# Substitutions in an antibody against the toxin ParE1/3/4

A phenylalanine juts from a helix of the *Mesorhizobium* toxin ParE1/3/4, on a surface that mixes oily and charged side chains. An antibody Fv directed at this surface was altered step by step, with each mutant made from the best design so far. All structures and binding changes here came from computer prediction, and none was measured.

Target: MAYKVTYRPLAVGDLDRIYDFIALDSAERAFSYVSRIRDHCDKLSEMPERGVPRDDLAPGVRTLSFERRVLIAYRVDHNAVRIVRVFYAGQDFPSEWVES

Starting antibody: VH: EVQLQQSGPELVQPGASVKISCKTSGYTYTLNAIHWVKQSHGKSLEWIGGILTGIGETSYKQSFKDKATLTVDKSSSTAYMELNSLTSEDSAVYYCATTRVKYWGQGTLVTVSA VL: DILLTQSPAILSVSPGERVSFSCRASQSVKNFLHWFQQRINGSPRLLIEYANRLKSGIPSRFSGSGSGTDFTLTINSVESEDIADYYCQQLLSKPLTFGSGTKLEIK

Here is the predicted structure of the unmutated complex.
């Protein structure tokens, strides 16, 4: 049974920030890159526990990397995967975990 | 949910300057990109420029490079556009909009008295 | 600068009719084209992003099609609340540009 993958408001904002940064040079590259990140996240529908458990960040959080530059943080609920944050290369982890 | 609240209407004399604000609310993280758009006579939409709020980098349509100045105050999550040397041709509604022009402010009417 | 030409300037239709709005670009914008609705005294409202992606919360009677230089916005059954101006906007290259708009009137 496939899990439903959803994106929380802060994760949507994180993706928008990645888009805007890349779109400084190329809207096409920005669109493609963010699309590939979303495709990578969507694969969690079939493999929801693929990511590394990161209870050190927050209870129940898992992370999944994308091309060594993006760290996707998510939670698994009954039949659902919720993408909570998406961090881009050079970002420090927040001193306190914040999600929506 | 992103809400953009712009400053109120301005009635100004020719030759003056005006500074319009655009404050995001409902955000708990860094503003992304803010774009500014002019709408003349209720129909024409014209992109003025944009600013990356995290680093302050700007991009302008060539015709607005000497007219508009875009800035941001990160501490208040507020973007600004200053219009200088106003003429009647600058009378318009000015909008701010977010990333990919997805969410729009309510508009700020600027009227330059003849 | 990429010119967006919208035609016609005014569409006048009866309630329930299907209506289509045309936007033609002076050079390819690929799928980097958005459609906006602006009601009288209102701000622009995004309807369709990237040529054919319906924005969440927009009624399903709206749809978009096309790529490259020729784009169409369609309302499959016009309602009175659809009275507005409609604009296309390209976001492939700077400066970002908008069409001149098409006004929808209900007979």

H: and L: mark the heavy and light chains, and target residues have no prefix. Numbering is sequential along each chain.

In the starting model, the heavy chain covered D16, R17, D20 and L24, while the light chain met A27, E28 and the phenylalanine, F31. Both chains reached Y19.

## L:K94F

This mutant ranked about level with the start and was not kept. In CDR-L3, the lysine had grazed L24, and the phenylalanine merely grazed A23 instead.

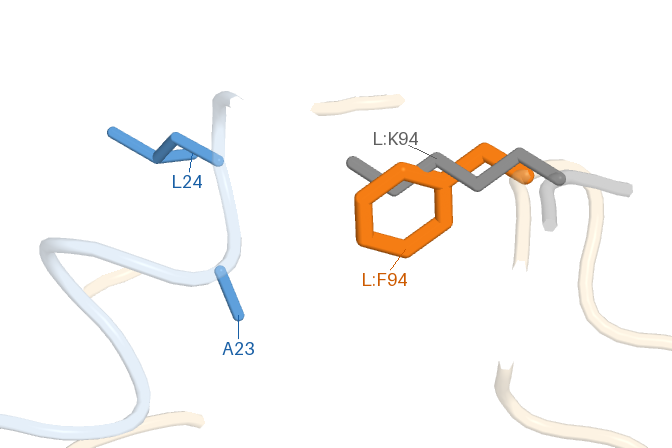
L:K94F beside A23 and L24, with the old side chain gray, the new one orange and target residues blue. The close-ups each come from a single predicted structure, whose polar contacts are dashed; some don't hold up in repeat predictions, and the text doesn't count them.

## H:A33F + L:F32Y

The calculation strongly disfavored this pair. H:A33 in CDR-H1 had rested against D20, and L:F32 in CDR-L1 against A27, E28 and F31. The mutant could not be placed reliably. A ring replacing a methyl group might crowd D20, but the added tyrosine hydroxyl could also have mattered.

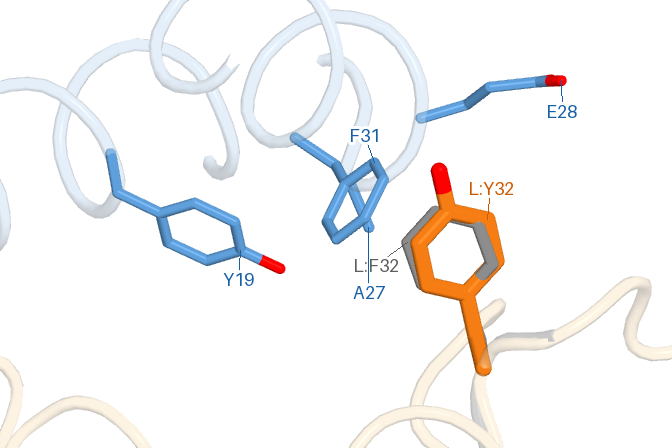
L:F32Y overlaid on the earlier pose, with Y19, A27, E28 and F31.

## H:E57F + L:F32L

This mutant ranked far below the start. H:E57 in CDR-H2 had leaned on L24, while the L:F32 ring had offered a broad face that leucine lacks. No dependable complex emerged, so the effects could not be separated.

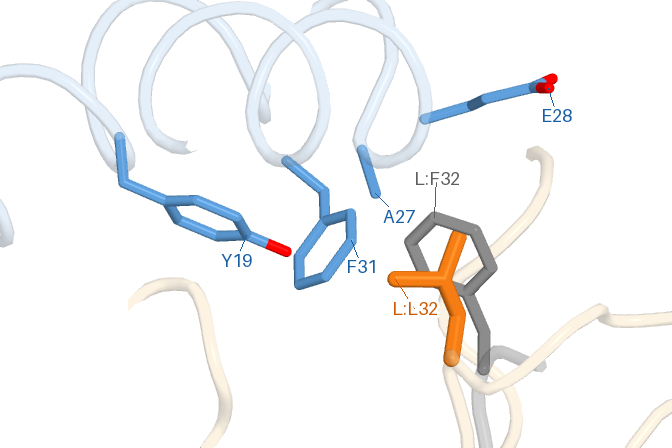
L:F32L near Y19, A27, E28 and F31.

## L:F32L + L:L91F

The pair was predicted to bind more weakly than the start. L:L32 still met E28 but lost A27 and F31, and the hydrogen bond from L:Y50 to Y19 disappeared. In CDR-L3, L:F91 only skimmed Y19 and A27, as leucine had, apparently offering no compensation.

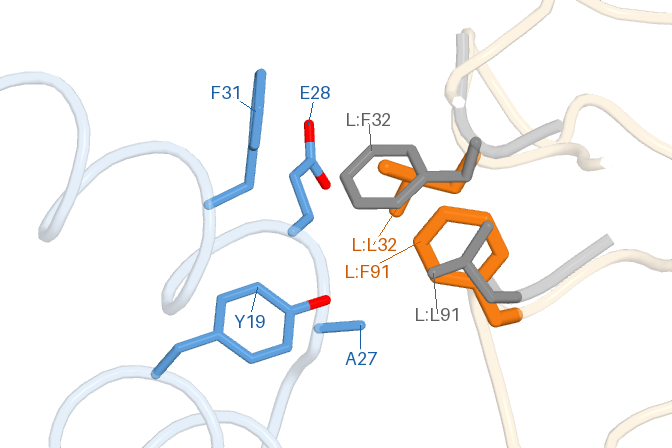
L:F32L + L:L91F with Y19, A27, E28 and F31.

## H:L52P + L:R53S

These substitutions ranked far worse, leaving the start in place. H:L52 in CDR-H2 had covered D20 and L24, and L:R53 in CDR-L2 had lain against F31. Proline may distort a loop and serine has little reach, but the mutant's placement was too uncertain to check either idea.

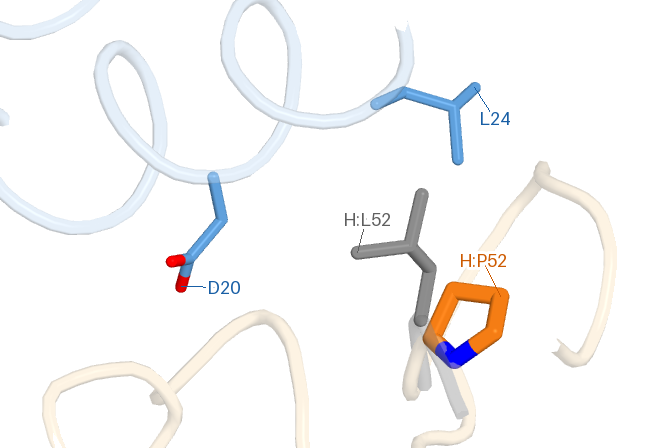
H:L52P superimposed on the earlier pose, with D20 and L24.

## L:N31F + L:K94F

This mutant was predicted to bind more tightly and became the best design so far. In CDR-L1, L:N31 had hardly reached the target's F31, whereas the new phenylalanine packed against it. L:F94 only brushed A23 and L24. Because L:K94F alone had changed little, the pairing of aromatic rings was the likelier source of the gain.

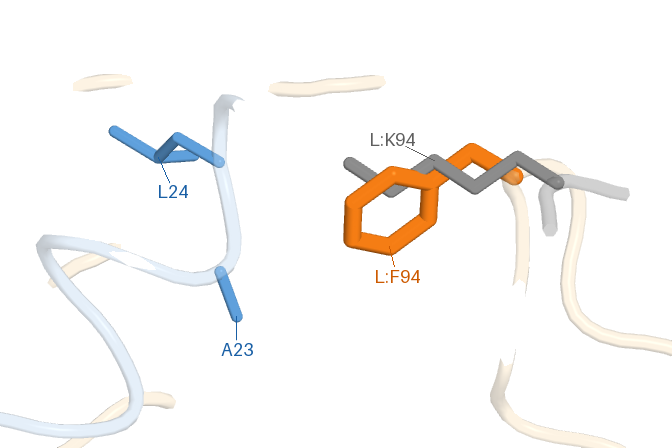
L:K94F next to A23 and L24.

## H:A33R + L:K30Y

The pair ranked far lower than the best design so far. H:A33 had nestled against D20, hydrogen bonding to it through the backbone, and L:K30 in CDR-L1 had formed a salt bridge with E28. Arginine may be too bulky, and tyrosine cannot supply lysine's charge. Without a trustworthy complex, both remained conjectures.

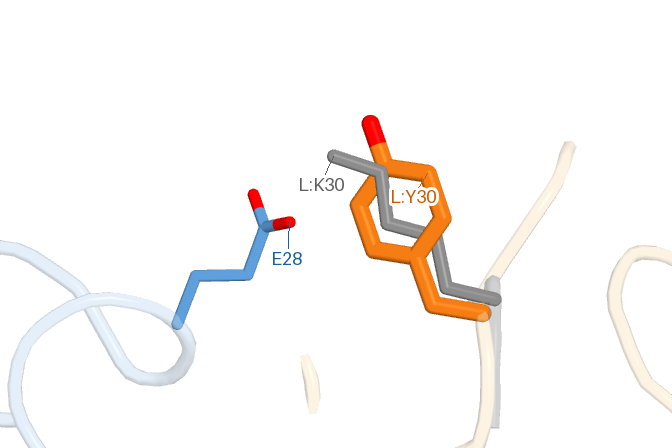
L:K30Y placed on the earlier pose, beside E28.

## H:T28V + H:S59I

The calculation favored this mutant, and both substitutions were kept. H:T28 in CDR-H1 had touched G13, yet valine made no lasting contact, nor did either residue at H:59. Nearby, H:N32 gained hydrogen bonds to R17 and the G13 backbone. The benefit may have been indirect, through a shift of the loop.

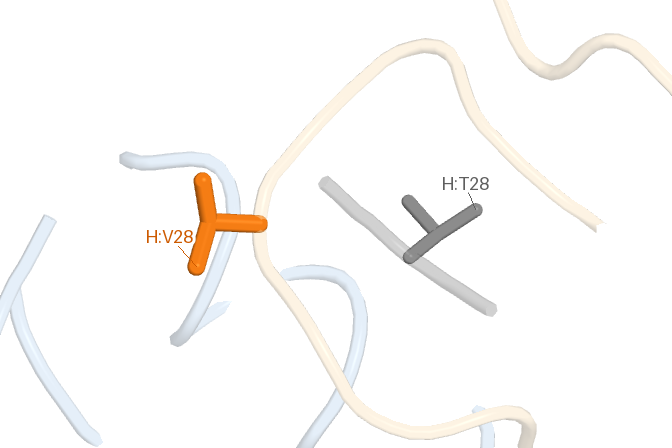
H:T28V with the old binder overlaid on the new pose and no target residue near enough to draw.

## H:E57Y + L:Y50D

This pair ranked far worse and was dropped. H:E57 had contacted L24, while L:Y50 in CDR-L2 had hydrogen bonded to Y19 and pressed on F31. Aspartate would put a charge beside those rings, a plausible cost, although no reliable arrangement was found.

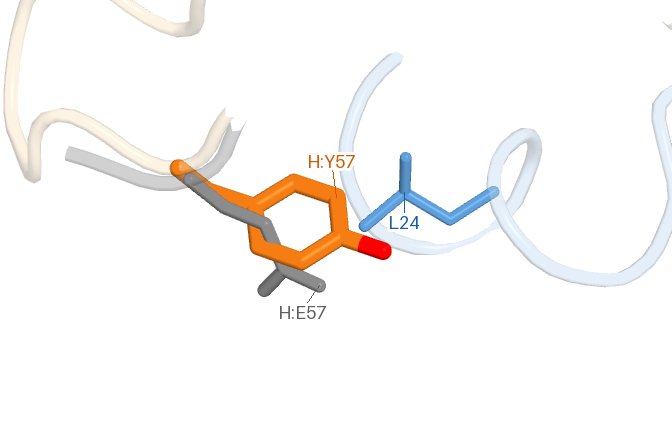
H:E57Y overlaid on the earlier pose, beside L24.

## H:Y27H + H:R100Y

Weaker binding was predicted for this mutant. In CDR-H1, histidine gave up the tyrosine's contact with P9 and only grazed V98. In CDR-H3, H:Y100 kept Y19, reached A23 and made a backbone hydrogen bond to D20, but the arginine's salt bridge to D16 was gone.

Elsewhere, H:N32 lost its hydrogen bonds and H:L52 left D20. New packing, of H:L31 on F21 and Y88 and of L:Y50 on Y19, evidently did not make up the difference.

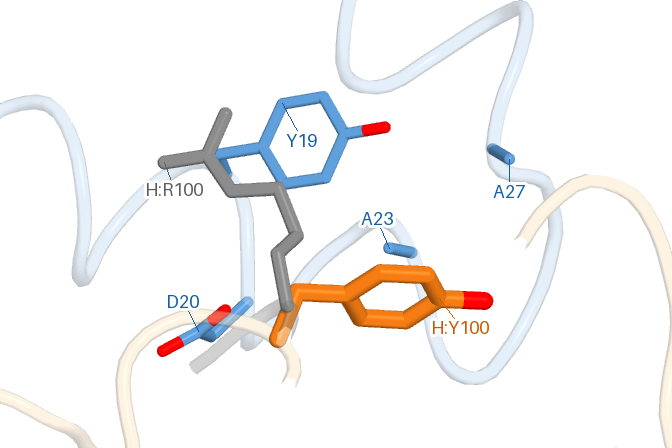
H:R100Y with Y19, D20, A23 and A27, the old binder superimposed on the new pose.

## H:T99S

This substitution ranked higher and was carried forward. In CDR-H3, serine preserved the threonine's contact with D16 and hydrogen bond to D20, but no longer pressed against D20. Removing a methyl group may have eased crowding around the carboxylate while keeping the useful hydroxyl.

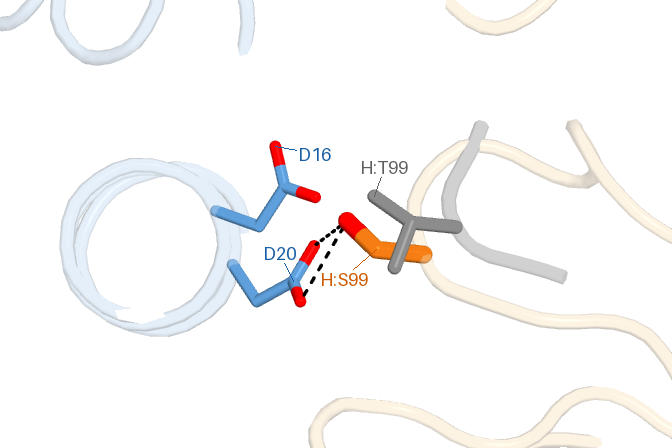
H:T99S beside D16 and D20.

## H:S99T + L:F31N

This double reversion was strongly disfavored by the calculation. Threonine again pressed on D20, asparagine scarcely reached the target's F31, and H:K102 in CDR-H3 lost a salt bridge to D16. The result supported keeping H:S99 and L:F31 without showing which mattered more.

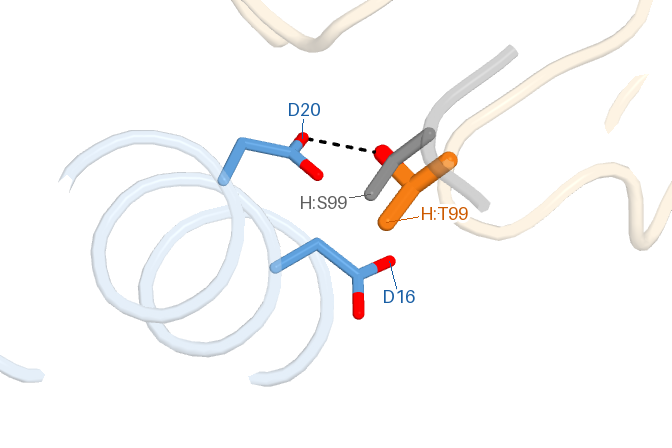
H:S99T beside D16 and D20.

## H:G54D + H:V101F

Tighter binding was predicted, and this mutant became the best design so far. H:G54 in CDR-H2 had made no stable contact, whereas aspartate lay against R17 and formed a salt bridge. Neither residue at H:101 in CDR-H3 engaged the target consistently. Charge pairing was the visible explanation, though neither substitution was tested alone.

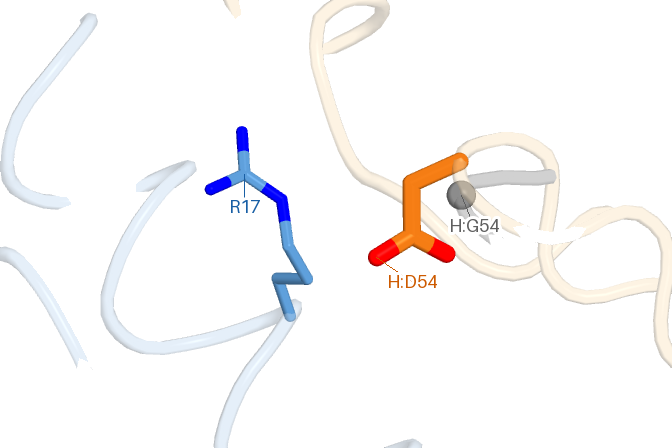
H:G54D next to R17.

## H:R100Y

On its own, this substitution ranked far lower. Tyrosine packed against Y19 and A23 but forfeited the D16 salt bridge. H:S99 also lost its hydrogen bond to D20, and H:I55 its contact with F21, while H:N32 gained packing on R17 and L:L92 on E28. Both mutants carrying H:Y100 thus suggested that positive charge here was worth more than extra packing.

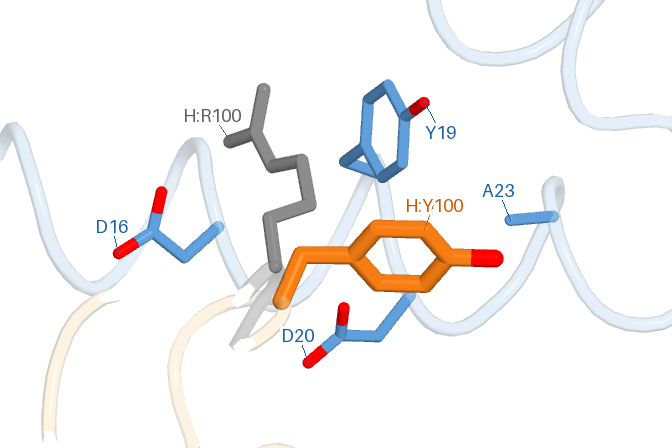
H:R100Y among D16, Y19, D20 and A23.

## L:F32L + L:R53Y

The calculation disfavored this pair. L:L32 held A27 and E28 but lost F31, and L:Y53 only skimmed the ring that arginine had lain against. Although L:Y50 gained packing on Y19, the looser enclosure of F31 probably outweighed it.

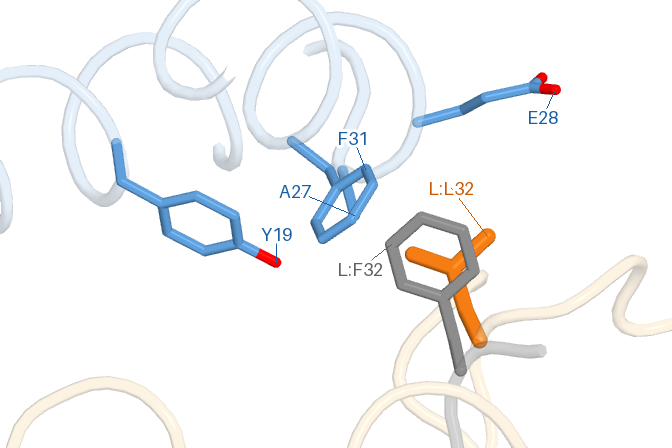
L:F32L with Y19, A27, E28 and F31.

## H:T30L

This mutant ranked about the same as the best design so far and was not kept. In CDR-H1, leucine retained the threonine's contact with L10 and added G13, showing that extra contact need not improve a prediction.

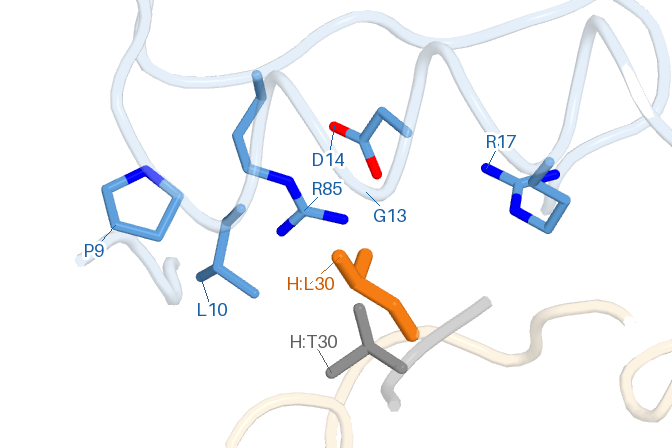
H:T30L amid P9, L10, G13, D14, R17 and R85.

## The final design

The best design overall carried H:T28V + H:G54D + H:S59I + H:T99S + H:V101F + L:N31F + L:K94F and was predicted to bind far more tightly than the start.

Final antibody: VH: EVQLQQSGPELVQPGASVKISCKTSGYVYTLNAIHWVKQSHGKSLEWIGGILTDIGETIYKQSFKDKATLTVDKSSSTAYMELNSLTSEDSAVYYCATSRFKYWGQGTLVTVSA VL: DILLTQSPAILSVSPGERVSFSCRASQSVKFFLHWFQQRINGSPRLLIEYANRLKSGIPSRFSGSGSGTDFTLTINSVESEDIADYYCQQLLSFPLTFGSGTKLEIK

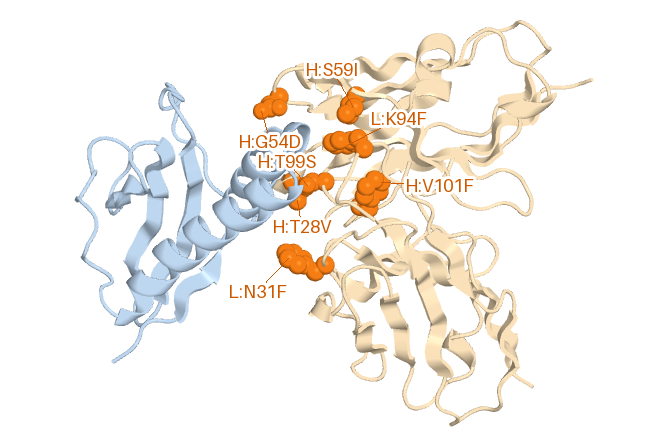
The final complex, with the target pale blue, the binder pale orange and side chains that differ from the start as orange spheres.

## What this target wants from a binder

On the heavy chain, the predictions favored complementary charges: H:R100 and H:K102 for D16, and H:D54 for R17. Around D20 they favored small residues, with hydrogen bonds from the H:S99 hydroxyl and the H:A33 backbone. Aliphatic H:L52 and H:I55 covered the neighboring oily patch of F21 and L24.

On the light chain, they favored enclosing the target's F31 with aromatic L:F31, L:F32 and L:Y50 and the long side chain of L:R53. L:Y50 also hydrogen bonded to Y19, and L:K30 paired with E28.

The clearest thing to avoid was trading the charge of H:R100 for tyrosine. Mutants with bulk at H:33, proline at H:52, a ring at H:57 or L:30, or replacements of the residues enclosing F31 also ranked lower. Those warnings came from paired substitutions, so each is less certain.